Designing a nanobody against 6-pyruvoyltetrahydropterin synthase

Our target was 6-pyruvoyltetrahydropterin synthase from Cyanidiaceae: MVCYKKPVVELSRVETFSACHCLRVGELTLEENTKLFGKCARRHGHNYVLEVTVRGPLDAQTGMVLDMRLLKDTIEEHVLQRLDHSSIDEELEEFSGSAASETTGRAPATTENLAVAIWERLRPHLGVYLYRVRLWETDKNAVTFYGDYESDAHSGCVGQEHGLNSPVVNRATH

The starting nanobody, numbered sequentially along its chain, was: EVQLVESGGGVVQPGGSLRLSCVASRIDVRYYLMAWYRQTPGNQRDWLATINEDGDLYYADSVKGRFTVSRDNAKNTVYLQMNSLRPEDTALYYCRDLRFSYWGQGTLVTVSS

Modelled complex:
């Protein structure tokens, strides 16, 4: 008898939102950005589909990974309120950081960078249960992020650990 | 039956400090995501800080550097140490389990100028 090794289960919530963006390096002209990003340098919109997956062992008392209503409300409060009906490149700090701060510039508002931003906004509220963010920009183009970052040995970042002594990427739950 | 009971609120001068406690029953704070929120009248509860099962700490920008979340497993208690308090920190403070969404009743902090 296994003394109650709990099943590990994934729980997903799908949401939709509409937002616009343009891809820019903020110091460049429209012509220069168009050379880099093509038509995406001009403002355009998408109807995104967002799937957030949590994963963990079932709780013995509740039979759940976590409360589905909590997952729904977390996504609404920390993601959808900022993104839905927004100009992503102007309204999210990850993409609009043109303040006098000493940043080296801001990331372009690509779907890849948006998926990472969504992950990081959810992580304080879902913790170790956050497993996957998947984001469709169109019905054919999807980005999937599992929270993995390059290890210190690969990124050139010295002295930082990206996980709990994991010998691989900084997620323990693949 | 899960209960979260906050305490340690009170009146403090600007620049002062308080430590809030959240004592849990019927859950073990080691194995749950525990968070602190605050609420002013007419507003939603705002997230402040989280301590996760691995001991990782997360803070809202508004309190980063001034507030510290911690836990004492022997007492089944989560703490919020609040330093350099400002009048805008005046609020009702709650702890919350972020797995099943149990809330405490709250403890009032007043920072009088």
């Amino acid at each position: 008898m296994v003394c109650y090794k709990k099943p590990v289960v994934e729980l997903s919530r799908v949401e939709t939102f509409s937002a616009c963006h343009c891809l820019r390096v903020g110091e460049l002209t429209l012509e220069e950005n168009t050379k880099l990003f093509g038509k995406c340098a001009r403002r355009h919109g998408h109807n995104y589909v967002l799937e957030v997956t949590v994963r963990g062992p079932l709780d013995a008392q509740t039979g759940m990974v976590l409360d589905m209503r909590l997952l729904k409300d977390t996504i609404e409060e920390h993601v959808l309120q900022r993104l839905d009906h927004s100009s992503i490149d102007e309204e999210l700090e990850e993409f609009s950081g043109s303040a006098a701060s000493e940043t080296t510039g801001r990331a372009p508002a690509t779907t890849e960078n948006l998926a990472v931003a969504i992950w990081e906004r959810l992580r304080p509220h879902l913790g170790v249960y956050l497993y996957r963010v998947r984001l469709w920009e169109t019905d054919k183009n999807a980005v999937t992020f599992y929270g993995d970052y390059e290890s210190d040995a690969h990124s050139g970042c010295v002295g930082q650990e990206h996980g709990l002594n994991s010998p691989v990427v900084n997620r323990a739950t693949h | 039956e899960v209960q979260l009971v906050e305490s340690g609120g009170g009146v403090v001068q600007p620049g002062g400090s308080l430590r809030l406690s959240c004592v849990a029953s019927r859950i073990d704070v080691r194995y749950y995501l525990m968070a602190w929120y605050r609420q002013t009248p007419g507003n939603q509860r705002d997230w402040l800080a989280t301590i996760n099962e691995d001991g990782d700490l997360y803070y809202a920008d508004s309190v980063k550097g001034r507030f510290t979340v911690s836990r004492d497993n022997a007492k089944n208690t989560v703490y919020l140490q609040m330093n350099s308090l400002r009048p805008e920190d005046t609020a009702l403070y709650y702890c919350r389990d972020l797995r099943f969404s149990y809330w405490g009743q709250g403890t009032l902090v007043t920072v009088s100028s």

Every structure and effect on binding here is a model's prediction, presumably reasonable but never measured.

We begin with Leu33Ile/Glu53Pro, which increased predicted affinity and became the reference, the design to beat. In the binder's CDR1 loop, Ile33 kept leucine's contacts with target Leu126 and Tyr129 but let go of Gly127. In CDR2, Pro53 traded glutamate's hydrogen bond to target Tyr129 for packing against Val128. Nearby, binder Asn52 gained contact with target Gly127 and a hydrogen bond to the Val128 backbone, while the backbone of binder Tyr31 bonded to target Tyr129. Proline may have stiffened the loop in a useful shape, though either mutation could have contributed.

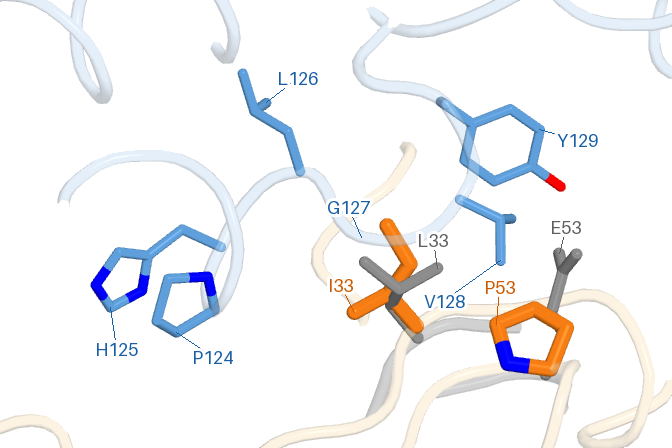
Leu33Ile/Glu53Pro beside target Pro124 through Tyr129, with old side chains gray, new ones orange and target residues blue. Here and below, any dashes link polar atoms that lie close in one sampled model; a bond that most other predictions lack is treated as absent in the text.

The second trial, Asp54Met/Tyr58Leu, was predicted to bind far worse. In the reference, binder Asp54 lay against target Val128, and binder Tyr58 against target Arg123, Pro124 and His174. The model could not place the variant reliably, so there were no new contacts to inspect. Leucine may have been a poor substitute for a broad, flat ring.

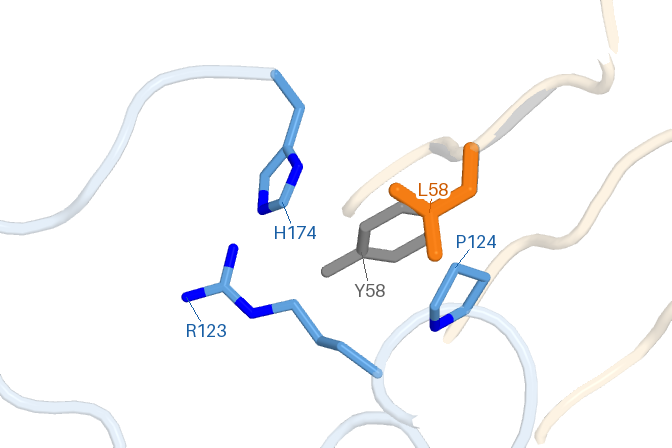
Tyr58Leu, laid onto the reference pose, with target Arg123, Pro124 and His174.

With Arg26Tyr/Tyr58Phe, predicted affinity stayed about level, and the reference was kept. Binder position 26 only grazed target Gln61 with either side chain. Binder Phe58 still rested on target Arg123 and Pro124, although it no longer reached His174. Since phenylalanine is tyrosine without its hydroxyl, that group appeared dispensable here.

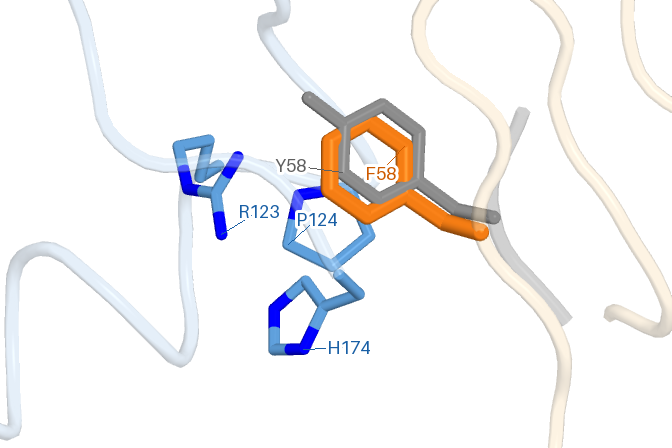
Tyr58Phe next to target Arg123, Pro124 and His174.

Next came Ile33Tyr/Tyr58Asn, which the model found far less likely to bind. No dependable arrangement of the complex emerged. Binder Ile33 had fitted against target Leu126 and Tyr129, where tyrosine may have been too bulky. Meanwhile, a small, polar asparagine replaced the ring that had covered target Arg123 and Pro124. Either change could account for the loss.

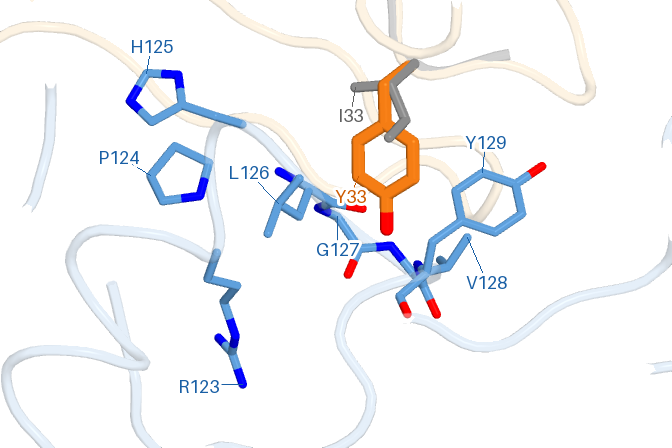
Ile33Tyr, superimposed on the reference pose, with target Arg123 through Tyr129.

Tyr32Ser/Ser101Ile sharply decreased predicted affinity and left the binder's position uncertain. Binder Tyr32 had hydrogen-bonded to target Asp59, and serine's hydroxyl has a much shorter reach. In CDR3, the small Ser101 had sat against target Leu70, perhaps with little room for a branched isoleucine. The trial could not separate these possibilities.

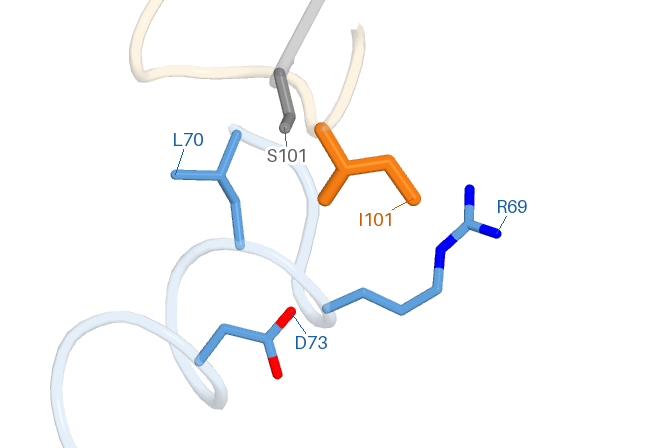
Ser101Ile near target Arg69, Leu70 and Asp73.

In the sixth trial, Ile33Ala/Leu98Glu, the nanobody was predicted to bind much worse, with no trustworthy pose. Alanine removed most of the side chain that had met target Leu126 and Tyr129. Glutamate put a charge where binder Leu98 had leaned on target His125. Both mutations took away nonpolar surface, which plausibly undermined packing along this stretch of the target.

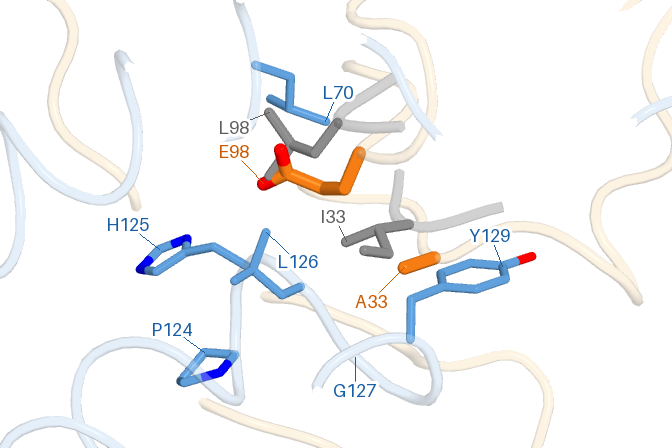
Ile33Ala/Leu98Glu with target Leu70, His125, Leu126 and Tyr129.

Tyr58Ile/Arg99Tyr made binding far less likely, by the model, which settled on no convincing complex. Consider what binder Arg99 had been doing in CDR3. It hydrogen-bonded to the backbones of target Pro57 and Val65 and to Tyr129, packed against Leu66 and Tyr129, and paired its own backbone with that of Asp67. Tyrosine probably could not replace arginine's several hydrogen-bond donors, although the binder also lost its ring at position 58.

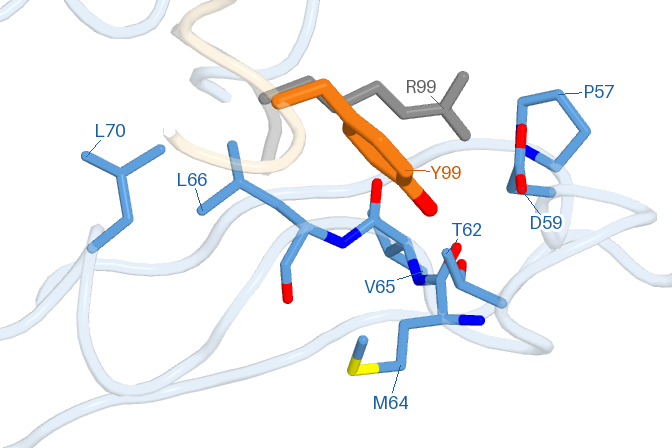
Arg99Tyr, placed on the reference pose, with target Pro57, Asp59, Val65 and Leu66.

For Tyr58Arg/Phe100Leu, predicted affinity fell steeply, and the variant could not be positioned with confidence. Binder Phe100 had nestled among target Asp59, Thr62 and Met64 through Asp67, a surface that the smaller leucine might cover poorly. Arginine at binder position 58 would also have brought a positive charge close to target Arg123, inviting repulsion.

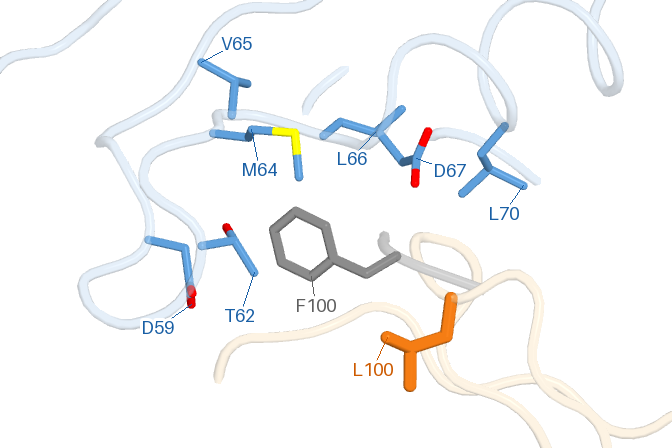
Phe100Leu, overlaid on the reference pose, with target Asp59, Thr62 and Met64 through Asp67.

The ninth trial, Asp28Thr/Pro53Met, was predicted to bind worse. Binder position 28 had no lasting contact before or after, and Met53 still touched target Val128. The differences lay among their neighbors. Binder Ile33 gained contact with target Gly127, but binder Asn52 lost it, and the hydrogen bonds from binder Tyr31 and Tyr32 to target Tyr129 and Asp59 disappeared. This suggested that proline helped by positioning the residues around it.

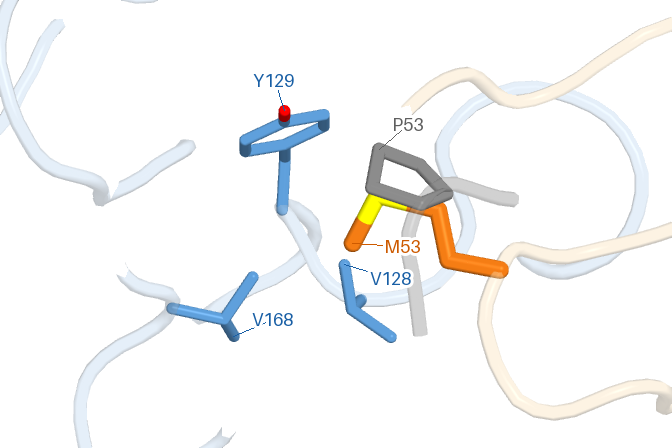
Pro53Met beside target Val128, Tyr129 and Val168.

Arg96Asn/Leu98Ile brought a large decrease in predicted affinity, and no reliable structure. Binder Arg96 had only brushed target Leu70, while binder Leu98 had packed against target His125. Those modest contacts did not readily explain so large a change. Isoleucine's branching near the backbone, or the loss of arginine, may have altered the shape of CDR3.

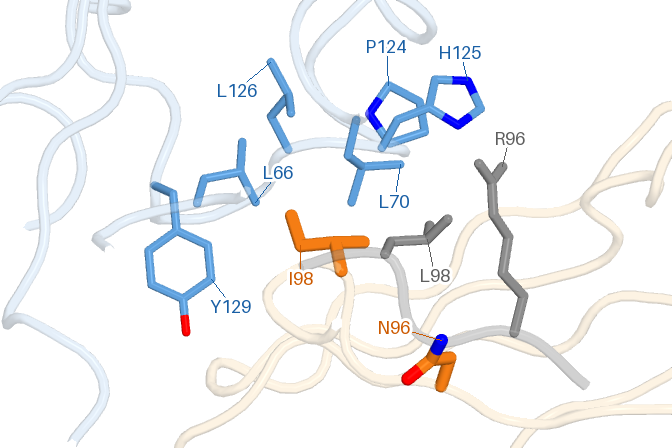
Arg96Asn/Leu98Ile with target Leu66, Leu70, His125 and Tyr129.

Tyr31Leu/Tyr32Phe was predicted to bind about as well as the reference and was not adopted. Binder Leu31 kept the hydrogen bond to target Tyr129, understandably, since it came from the backbone. Binder Phe32 lacked the hydroxyl for bonding to target Asp59 and merely skimmed it. That bond therefore seemed expendable, and its loss alone was unlikely to explain the earlier Tyr32Ser/Ser101Ile result.

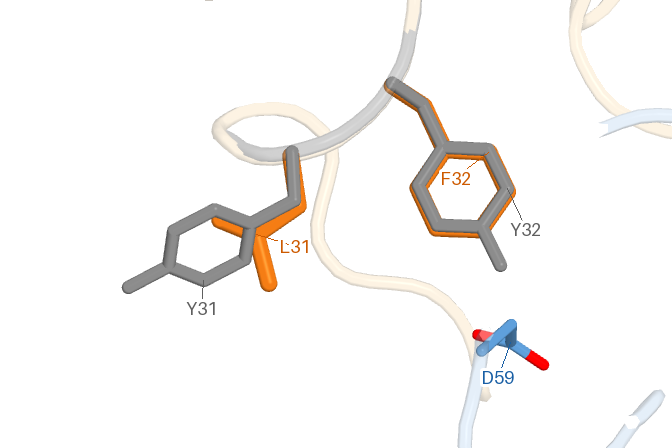
Tyr31Leu/Tyr32Phe with target Asp59.

In the twelfth trial, Asp28Ile/Asn52Asp, predicted affinity increased, and both mutations joined the reference. Binder position 28 still had no stable contact. Asp52, like the asparagine before it, lay against target Gly127 and bonded to the Val128 backbone. Binder Pro53 gained contact with target Tyr129, while binder Arg99 lost its packing on target Leu66. A charged carboxylate may accept a backbone hydrogen bond more strongly than an amide, but neither mutation was tested alone.

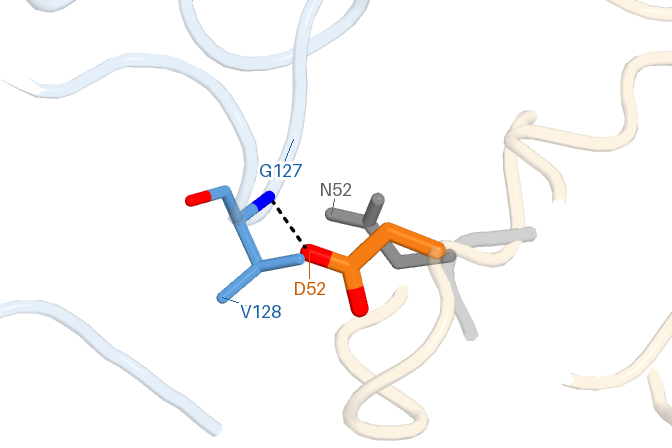
Asn52Asp beside target Gly127 and Val128.

Against this new reference, Asp52Asn/Pro53Glu was far less likely to bind, by the model, and its placement was unresolved. The binder's aspartate and proline had together covered target Gly127, Val128 and Tyr129, and a flexible, charged glutamate may have disturbed that fit. Notice, though, that the starting nanobody had formed a modelled interface with Asn52 and Glu53, so the surrounding sequence probably mattered too.

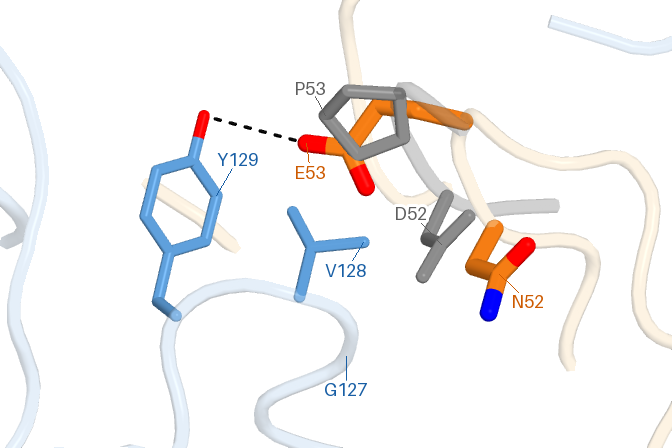
Asp52Asn/Pro53Glu with target Gly127, Val128 and Tyr129.

Arg26Asp/Asp54Thr left predicted affinity essentially unchanged, so the reference stood. Binder position 26, by now hydrogen-bonded through its backbone to target Gln61, kept that bond despite the charge reversal. Binder Thr54 stayed against target Val128 but gave up aspartate's packing and hydrogen bond with His174. A bond from binder Tyr58 to target Arg123 also went. Apparently these lost contacts counted for little.

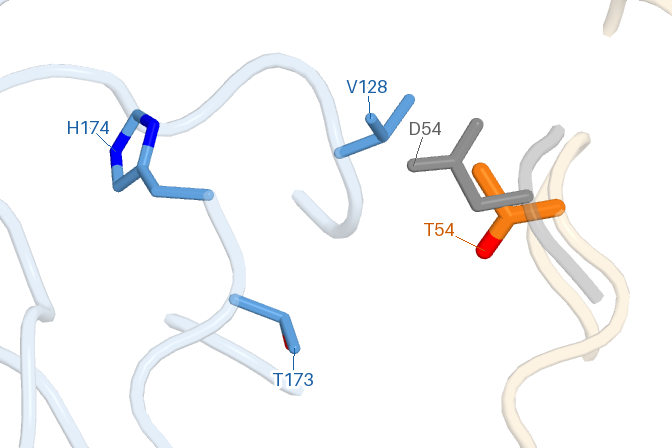
Asp54Thr near target Val128, Thr173 and His174.

The fifteenth trial, Arg30Glu/Asp56Glu, was predicted to bind better and became the reference. Neither binder position touched the target consistently, before or after, and the only contact change was the loss of the bond from binder Tyr58 to target Arg123. The contacts thus did not explain the gain. A more negative binder surface or a shift in loop preferences might have contributed.

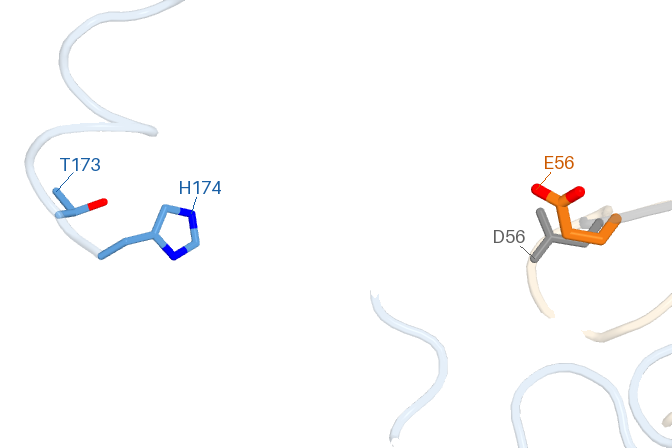
Asp56Glu with target Thr173 and His174.

Then Glu30Arg/Asp52Asn greatly decreased predicted affinity. Binder position 30 remained without a steady partner, while Asn52 stayed on target Gly127 but lost the hydrogen bond to the Val128 backbone. Binder Arg26, Pro53 and Phe100 also lost contacts with target Gln61, Tyr129 and Asp67, respectively. Asparagine had made the Val128 bond in earlier designs, so aspartate may simply have held it more reliably. The charge reversal at position 30 could also have mattered.

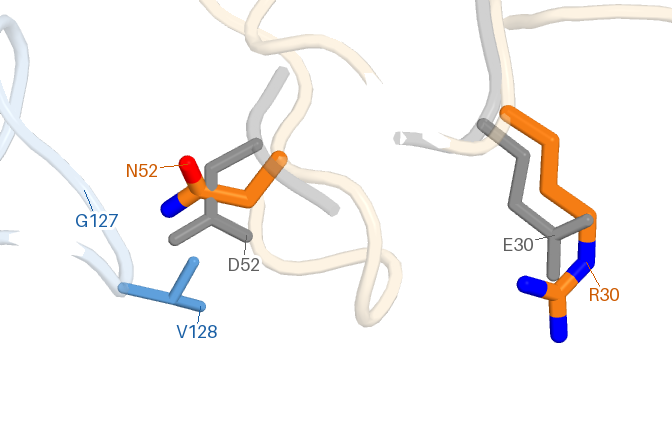
Glu30Arg/Asp52Asn with target Gly127 and Val128.

With Arg96Asn/Arg99Lys, the model judged binding much less likely and offered no credible pose. Lysine kept the charge of binder Arg99 but lacked its flat guanidinium group, which can bridge acceptors such as the backbones of target Pro57 and Val65. Charge alone may have been insufficient. However, Arg96Asn, at the fringe near target Leu70, had also featured in an earlier steep loss and could have been responsible.

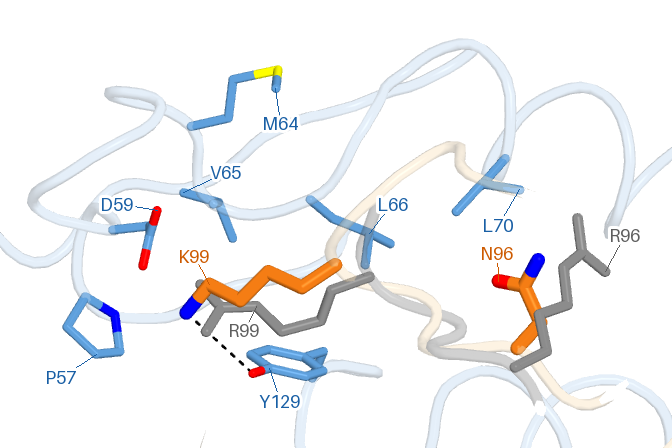
Arg96Asn/Arg99Lys with target Pro57, Val65, Leu70 and Tyr129.

Tyr31Phe/Arg99Ile was predicted to bind far worse. Binder Ile99 packed against target Leu66 and Tyr129 and kept the backbone bond to Asp67, but arginine's hydrogen bonds to Pro57, Val65 and Tyr129 were gone. Binder Phe31 lost its backbone bond to target Tyr129, and binder Arg26, Pro53 and Ser101 lost contacts too. Since position 31 had tolerated leucine, the missing arginine was the likelier cause.

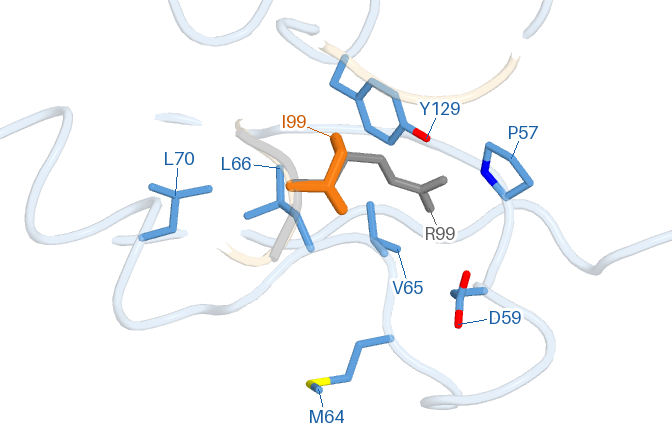
Arg99Ile with target Pro57, Val65, Leu66 and Tyr129.

The best design was therefore the one from the fifteenth trial, carrying Asp28Ile/Arg30Glu/Leu33Ile/Asn52Asp/Glu53Pro/Asp56Glu. It was predicted to bind far better than the starting nanobody, with moderate confidence in its modelled interface.

Its sequence was: EVQLVESGGGVVQPGGSLRLSCVASRIIVEYYIMAWYRQTPGNQRDWLATIDPDGELYYADSVKGRFTVSRDNAKNTVYLQMNSLRPEDTALYYCRDLRFSYWGQGTLVTVSS

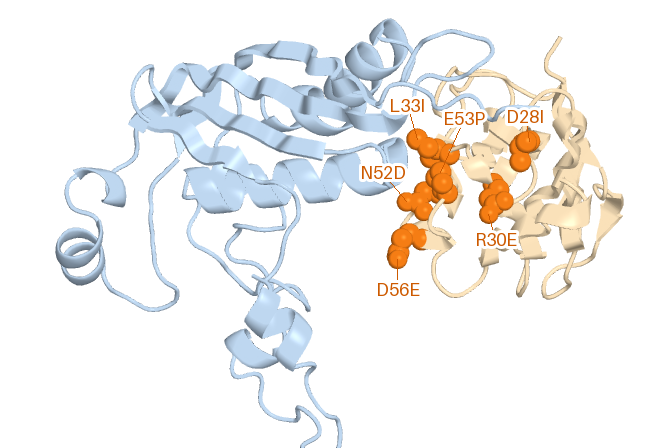
The whole final complex, with the target pale blue, the binder pale orange and side chains that differ from the start as orange spheres.

So what did this target want from a binder? Along target Pro57 to Leu70, the predictions favored a CDR3 with arginine at 99 to hydrogen-bond to the backbone, a broad phenylalanine at 100 and perhaps a small residue at 101. Along target Arg123 to Tyr129, they favored medium-sized nonpolar side chains, as in binder Ile33 and Leu98, an aspartate at 52 followed by a rigid proline at 53, and an aromatic ring at 58, with or without its hydroxyl. Binder Trp47 and Thr50 also met this stretch but were never varied. Binder Ile28, Glu30 and Glu56 accompanied gains without steady contacts, while positions 26, 31, 32 and 54 each tolerated some change.

The predictions argued against replacing binder Arg99, removing the rings at 58 or 100, greatly changing the size of residue 33, disturbing Arg96 and Leu98, or undoing the Asp52 and Pro53 pair. Because the mutations always came in pairs, each of these preferences for a single position remained an inference.